Interviewer: What is the target, and where is the binder meant to sit?

Designer: It is an acylphosphatase from an unclassified Elusimicrobiota organism. The site combines helices and neighboring loops, with aromatic side chains, glycines and arginines. Every structure and outcome here comes from prediction, with no binding measured.

Interviewer: The target sequence is: MMRLKLRISGSVQGVGYRFFMQGLARRQDLTGWVRNCSNGDVETEAQGQKERLEDFILQLEKGHPWAQVSKIMREPLPEKILEKGFEIRF

The starting binder, a nanobody numbered sequentially along its chain, is: QVQLQESGGGLVQPGGSLRLSCAASGSISGFYFMGWYRQAPGKQREPVAISANGGSRGYAEPVKGRFTISRDNAQNKVYLQMNSLKPEDTAVYYCWLLDIGPLRESWGQGTQVTVSS

Backbone model:
Amino acid sequence: MMRLKLRISGSVQGVGYRFFMQGLARRQDLTGWVRNCSNGDVETEAQGQKERLEDFILQLEKGHPWAQVSKIMREPLPEKILEKGFEIRF
Amino acid sequence: QVQLQESGGGLVQPGGSLRLSCAASGSISGFYFMGWYRQAPGKQREPVAISANGGSRGYAEPVKGRFTISRDNAQNKVYLQMNSLKPEDTAVYYCWLLDIGPLRESWGQGTQVTVSS
């Protein structure tokens, strides 16, 4: 079990990217949240099994047919106890 | 398996309008996109418009302001309203669905749109 903060840059807003991420997170049993940043980036914290997080990141980079991801920065974070669901924050 | 059926293509003069529809049937998860791609003769298939079942929409640059994607959730349909049509919009238009749960794409058979003076 691990938690990551991800900052996703590129042409990633206005194409349903947060919705896509929520679907991927639920598919992989990840908990956390996602939001749009004012600079056009998307920011997320995601928590789950390491292998599932790696697949999640791969799909964030390559799996959305309309997004153009230029960079994903990641930062390890402490786990949150008893977190449930994966929410879109506004 | 998801089945997609397009309709509404045809021949129209430049400046005219057409409305495409696509009906989806079959088993779909709670998270999916529907949308439209197009392919002109001798060119690669390209994206046109996308709609998430949660309401988000996106458009390719050549069609922004002229095309509108919309949904009828009760009938599992998506529509593409195409206004101010140009000869360069001539293509076969394909309905497309991405079911995010199984990461599965589905494609329609295509409907021809011809814009000709």

What happens with binder Phe31 to Gln and Gly101 to Glu?

Designer: Phe31, in CDR1, lies against target Phe19, Gln22, Gly23 and Arg26, while the backbone of Gly101, in CDR3, hydrogen-bonds to target Arg27. The mutant is predicted to be very damaging, with no reliable placement. Losing the ring may matter, but the changes aren't separated.

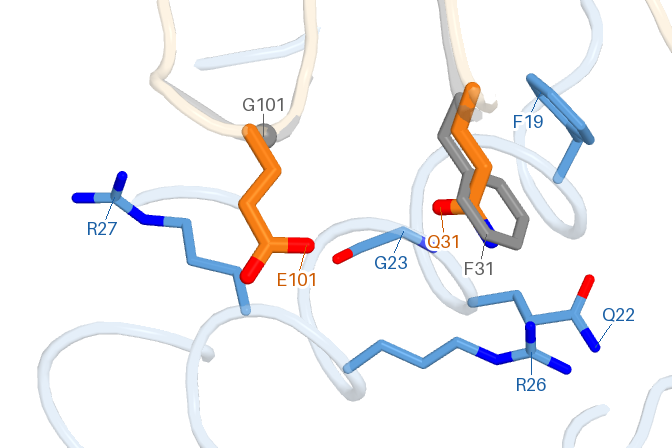
Phe31 to Gln and Gly101 to Glu are overlaid on the earlier pose near target Phe19 and Arg27, with old side chains gray, new ones orange and target residues blue. Throughout, dashed lines are the polar contacts of just the one model drawn; some don't hold up in repeat predictions, and the text doesn't count them.

Interviewer: And Phe31 to Ile with Leu103 to Ala?

Designer: Phe31 covers the target helix, and CDR3's Leu103 meets target Arg27 and Gln59. This is computed to be strongly unfavorable, leaving the pose uncertain. Both replacements are nonpolar but smaller, so lost coverage is plausible.

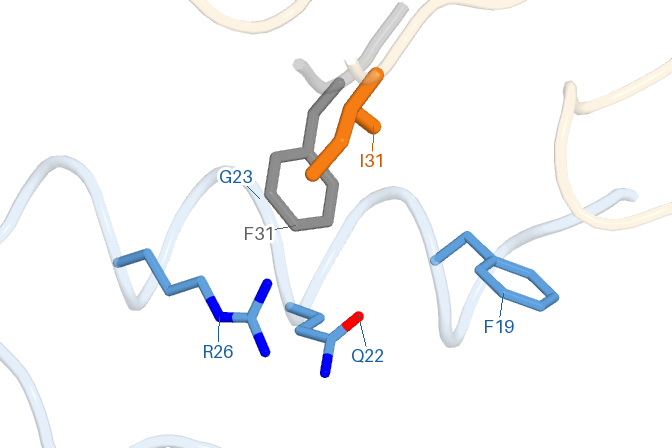
Phe31 to Ile is shown with target Phe19, Gln22, Gly23 and Arg26.

Interviewer: What about Tyr32 to Ser?

Designer: Tyr32, in CDR1, only grazes target Phe19. The change is predicted to be damaging. Serine grazes it too, so the contacts don't explain why.

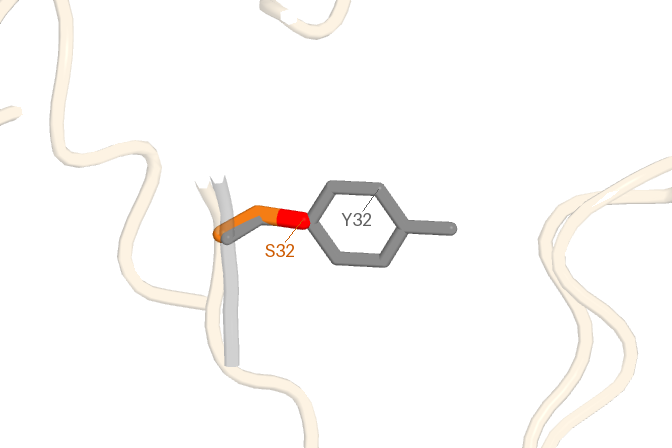
Tyr32 to Ser is shown, with no target residue close enough to draw.

Interviewer: Phe33 to Met with Gly101 to Leu?

Designer: CDR1's Phe33 nestles among target Gly16, Phe19, Phe20 and His64, and Gly101 bonds to target Arg27. The pair is computed to be unfavorable. No dependable pose emerges, and either change could be responsible.

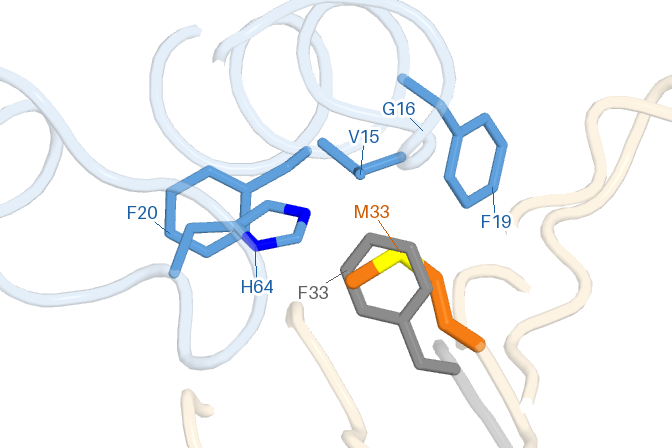
Phe33 to Met appears among target Gly16, Phe19, Phe20 and His64.

Interviewer: How about Asn53 to Asp and Gly58 to Pro, in CDR2?

Designer: Asn53 rests on target Phe19, and Gly58 skims target Gly14 and Trp66. Together the changes are predicted to be damaging, with the placement unresolved. Proline might strain a backbone that glycine leaves flexible.

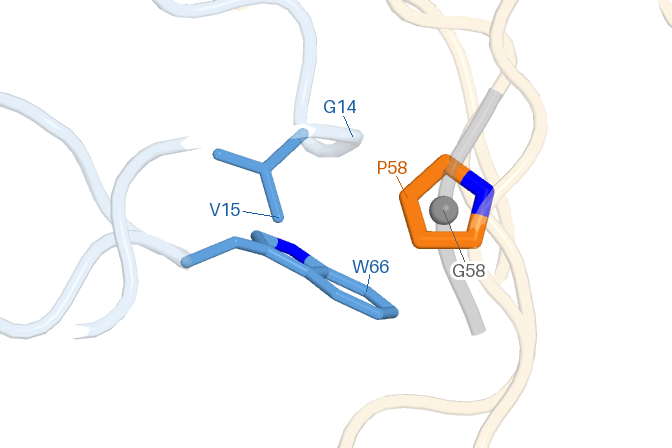
Gly58 to Pro is drawn beside target Gly14, Val15 and Trp66.

Interviewer: Ser56 to Glu with Pro102 to Glu?

Designer: CDR2's Ser56 brushes target Gly16, as CDR3's Pro102 does target Arg27. This mutant is computed to be favorable and replaces the start as the running best. Glu56 settles against Gly16 and forms a salt bridge with target Arg18, while Glu102 stays peripheral. Pairing opposite charges is a likely benefit, though neither change is isolated.

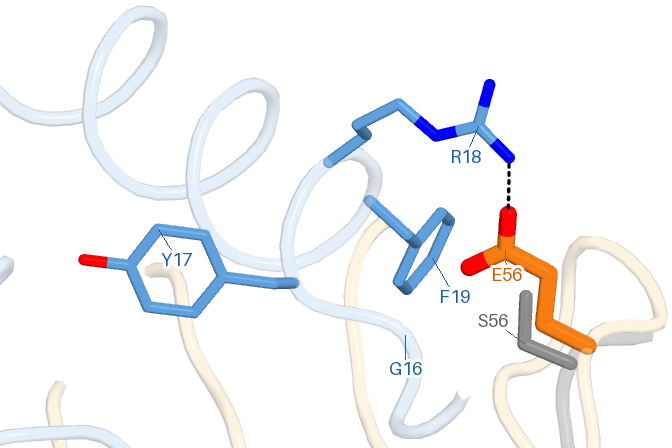
Ser56 to Glu is shown with target Gly16, Tyr17, Arg18 and Phe19.

Interviewer: From there, Phe33 to Ser and Ile50 to Gln?

Designer: Phe33 sits among the target's aromatic rings, and CDR2's Ile50 leans on target Trp66. The combination is predicted to be severely damaging. It has no trustworthy pose, perhaps because two hydrophobic contacts turn polar at once.

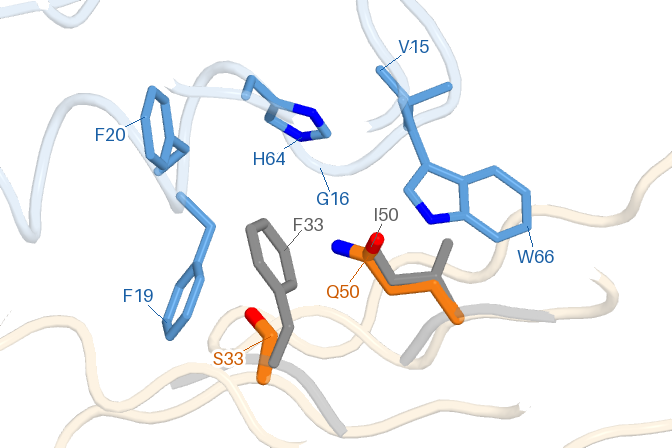
Phe33 to Ser and Ile50 to Gln are overlaid on the earlier pose near target Phe20, His64 and Trp66.

Interviewer: What does Ile100 to Lys do?

Designer: Ile100, in CDR3, fits against target Phe19, Phe20, Gly23 and Leu24. Lysine is computed to be highly unfavorable, and the binder's position becomes uncertain. This greasy patch probably cannot compensate for burying a charge.

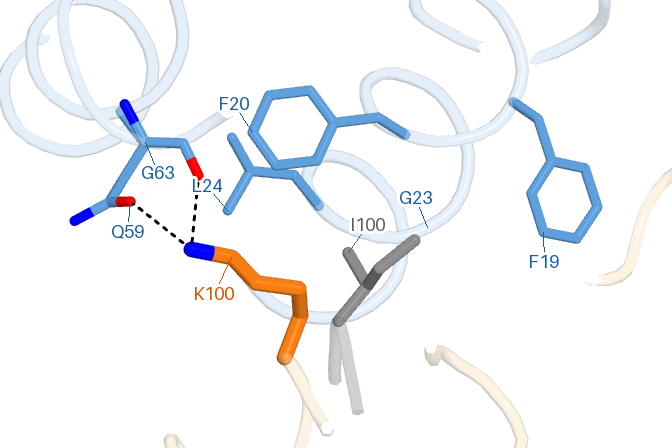
Ile100 to Lys appears with target Phe19, Phe20, Gly23 and Leu24.

Interviewer: Tyr32 to Pro with Leu98 to Ser?

Designer: Tyr32 hardly reaches target Phe19, while CDR3's Leu98 contacts target Pro65. The mutant is predicted to be very damaging and lacks a settled pose. Proline could distort CDR1, and serine could forfeit nonpolar packing.

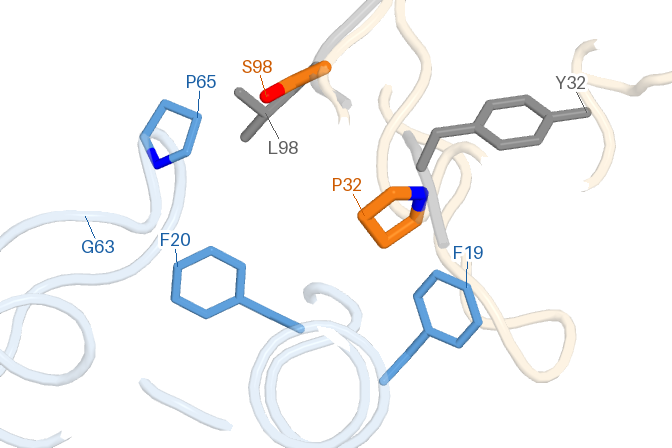
Tyr32 to Pro and Leu98 to Ser are overlaid on the earlier pose near target Phe19 and Pro65.

Interviewer: And Gly101 to Leu by itself?

Designer: Gly101 offers just its backbone hydrogen bond to target Arg27. The change is predicted to be advantageous and joins the running best. Leucine keeps that bond and adds packing against target Gly23, Arg26 and Arg27, probably exploiting the arginines' hydrocarbon stems. That casts suspicion on Met33 in the earlier pairing, although the background differs.

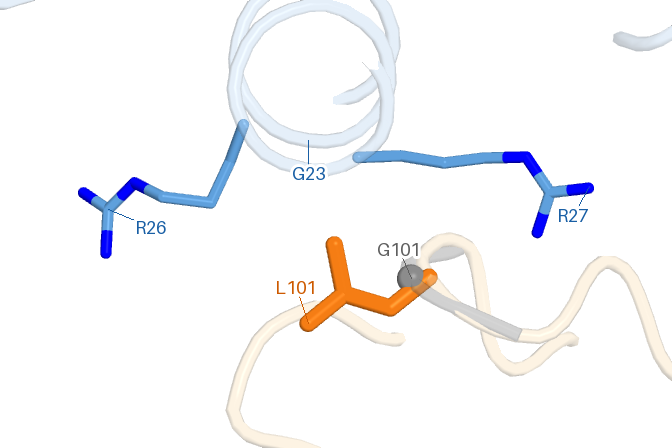
Gly101 to Leu is drawn with target Gly23, Arg26 and Arg27.

Interviewer: Ala52 to Met with Leu103 to Glu?

Designer: CDR2's Ala52 touches target Phe19, and Leu103 lies along target Arg27 and Gln59. This is computed to be strongly unfavorable, with no reliable pose. Methionine may crowd Phe19, or glutamate may substitute poorly for leucine despite the nearby arginine.

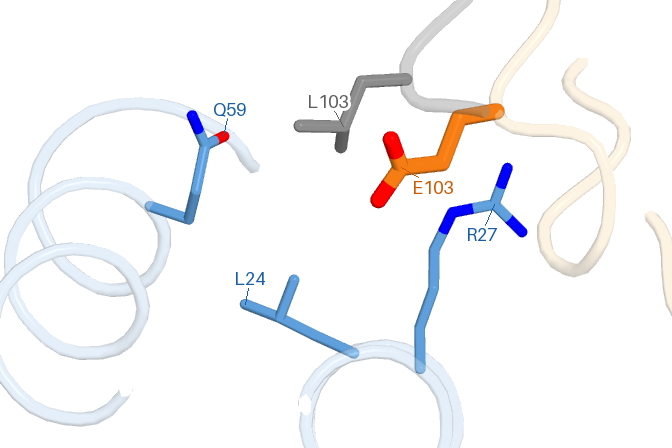
Leu103 to Glu is shown beside target Leu24, Arg27 and Gln59.

Interviewer: What about Ala52 to Pro and Glu105 to Tyr?

Designer: Ala52 meets target Phe19, whereas CDR3's Glu105 has no consistent partner. The pair is predicted to be damaging. Pro52 retains Phe19 and Tyr105 hydrogen-bonds to the backbone of target Gly63, but binder Glu56 loses its packing with target Gly16. Proline may shift CDR2.

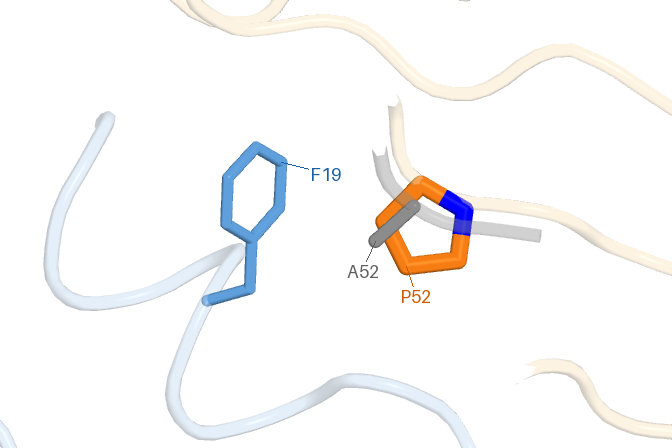
Ala52 to Pro appears next to target Phe19.

Interviewer: Asn53 to Thr with Leu103 to Val?

Designer: Asn53 contacts target Phe19, and Leu103 spans target Arg27 and Gln59. The mutant is computed to be markedly unfavorable. Thr53 keeps Phe19, but Val103 reaches only Arg27. Shorter reach may contribute, though that hardly explains so large an effect.

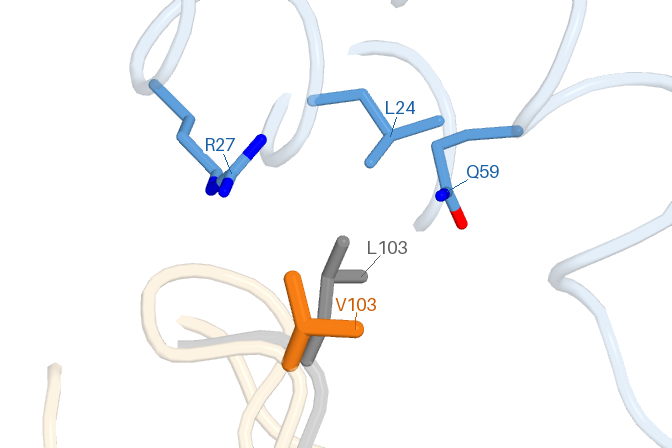
Leu103 to Val is drawn with target Leu24, Arg27 and Gln59.

Interviewer: Phe31 to Glu and Asn53 to Leu?

Designer: Both original residues touch target Phe19, with Phe31 extending along the helix to Arg26. These changes are predicted to be severely damaging, and no clear pose results. Removing the ring is again a suspect.

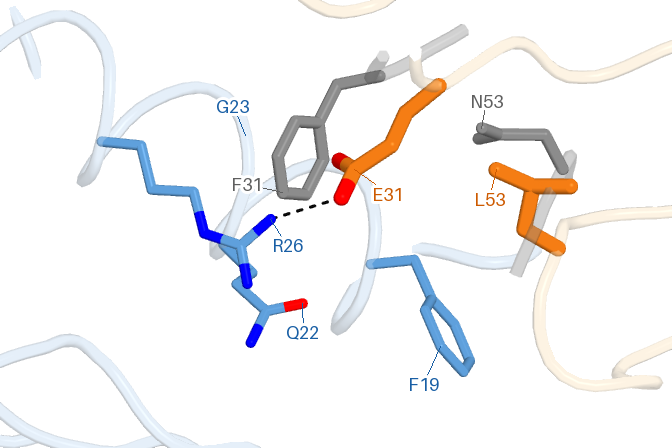
Phe31 to Glu and Asn53 to Leu are shown with target Phe19, Gln22 and Arg26.

Interviewer: Gly30 to Glu with Phe31 to Tyr?

Designer: CDR1's Gly30 skims target Phe19, beside Phe31 on the helix. The mutant is computed to be favorable, so both changes carry forward. Glu30 forms a salt bridge with target Arg26, and Tyr31 preserves the ring's contacts. Adding a charge pair while keeping aromatic coverage plausibly explains it.

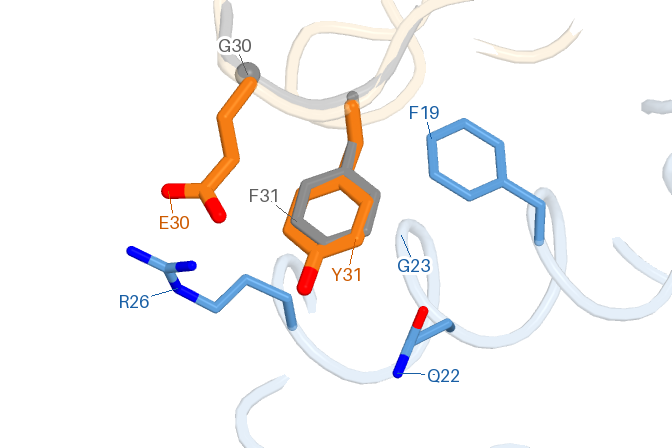
Gly30 to Glu and Phe31 to Tyr appear with target Phe19, Gln22 and Arg26.

Interviewer: Then Glu30 to Tyr and Tyr31 to Ile?

Designer: Glu30 pairs with target Arg26, and Tyr31 covers target Phe19, Gln22, Gly23 and Arg26. Replacing them is predicted to be very damaging. The salt bridge disappears, Ile31 keeps only Gly23 and Arg26, and binder Ile100 loses target Leu24. A ring one position earlier apparently cannot compensate.

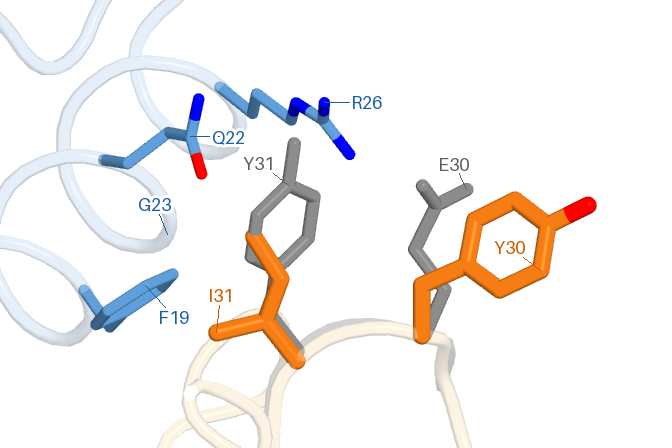
Glu30 to Tyr and Tyr31 to Ile are drawn with target Phe19, Gly23 and Arg26.

Interviewer: How does Phe33 to Gln fare?

Designer: Phe33 now contacts target Gly16, Phe20 and His64. Glutamine is computed to be unfavorable. It hydrogen-bonds to His64 and the Gly16 backbone, but binder Ala52 loses target Phe19, and binder Leu98 moves from target Pro65 to Phe20. The polar bonds seemingly don't repay the lost hydrophobic packing.

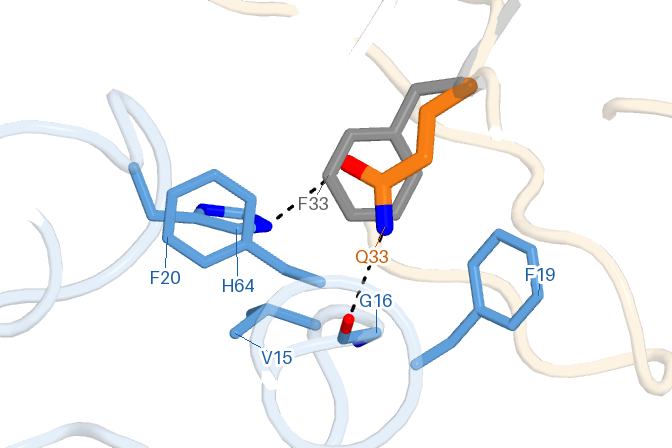
Phe33 to Gln is shown among target Gly16, Phe20 and His64.

Interviewer: Tyr31 to Leu with Ile100 to Val?

Designer: Both touch target Phe19 and Gly23, with Tyr31 also reaching Gln22 and Arg26, and Ile100 reaching Phe20 and Leu24. The mutant is predicted to be highly damaging. Leu31 retains only Arg26, and Val100 only Phe20 and Gly23. Binder Leu103 picks up target Leu24, but binder Leu101 loses its packing against target Arg27. The smaller side chains probably leave the helix poorly covered.

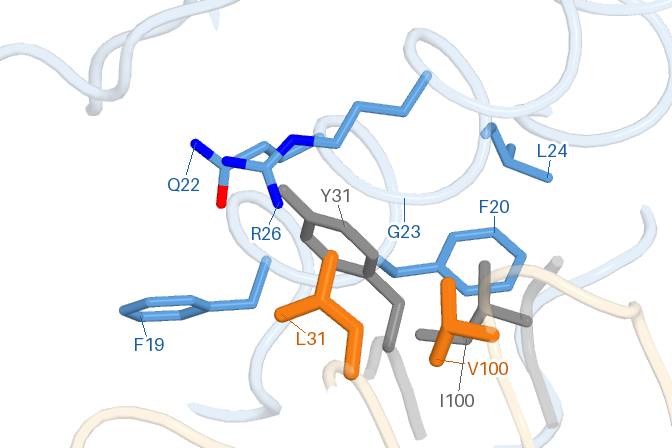
Tyr31 to Leu and Ile100 to Val appear with target Phe19, Phe20, Leu24 and Arg26.

Interviewer: And Phe33 to Leu with Asn53 to Asp?

Designer: Phe33 meets target Gly16, Phe20 and His64, and Asn53 meets target Phe19. This is computed to be favorable and becomes the running best. Leu33 contacts Phe19 and His64, while Asp53 keeps Phe19. Binder Leu98 trades target Pro65 for Phe20, and binder Glu56 regains a lapsed salt bridge with target Arg18. Leucine may permit nonpolar repacking, and aspartate may suit the positive surroundings, but neither is tested alone.

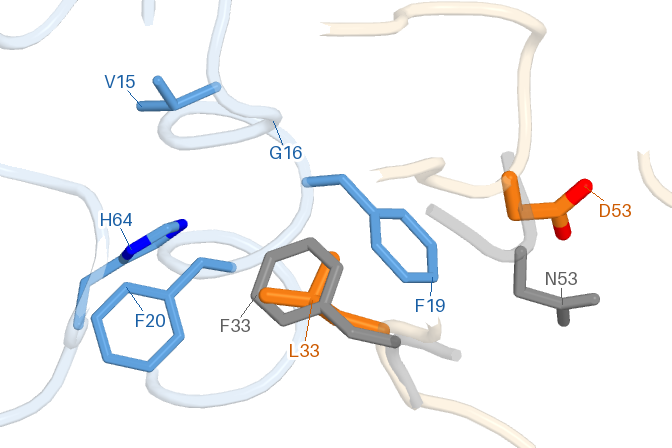
Phe33 to Leu and Asn53 to Asp are drawn with target Phe19, Phe20 and His64.

Interviewer: Which design is best overall?

Designer: That one, computed to be far more favorable than the start. It carries Glu30, Tyr31, Leu33, Asp53, Glu56, Leu101 and Glu102: QVQLQESGGGLVQPGGSLRLSCAASGSISEYYLMGWYRQAPGKQREPVAISADGGERGYAEPVKGRFTISRDNAQNKVYLQMNSLKPEDTAVYYCWLLDILELRESWGQGTQVTVSS

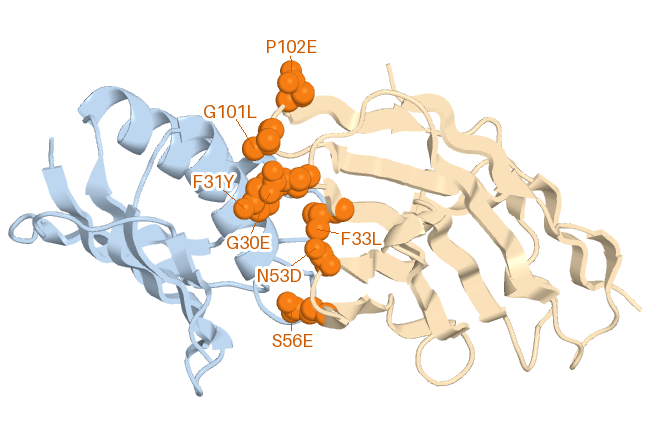
The final complex shows the target in pale blue and the binder in pale orange, with side chains differing from the start as orange spheres.

Interviewer: So what does this target want from a binder?

Designer: The predictions favor a hydrophobic center over the helix bearing target Phe19 and Gly23. On the binder, that means an aromatic ring at 31, isoleucine at 100, leucines at 98, 101 and 103, leucine or phenylalanine at 33, and a small alanine at 52. Binder Tyr37, Pro47 and Ile50 meet target Trp66, while binder Trp96 rests on target Pro65. Around that center, they favor glutamates at 30 and 56, within reach of target Arg26 and Arg18.

They argue against lysine at 100, polar side chains at 33 and serine at 32. Mutants that remove the ring at 31 or replace Leu103 are also consistently computed to be strongly unfavorable, although each includes a second change. Acidic residues seem best placed where they add a charge pair without sacrificing existing packing.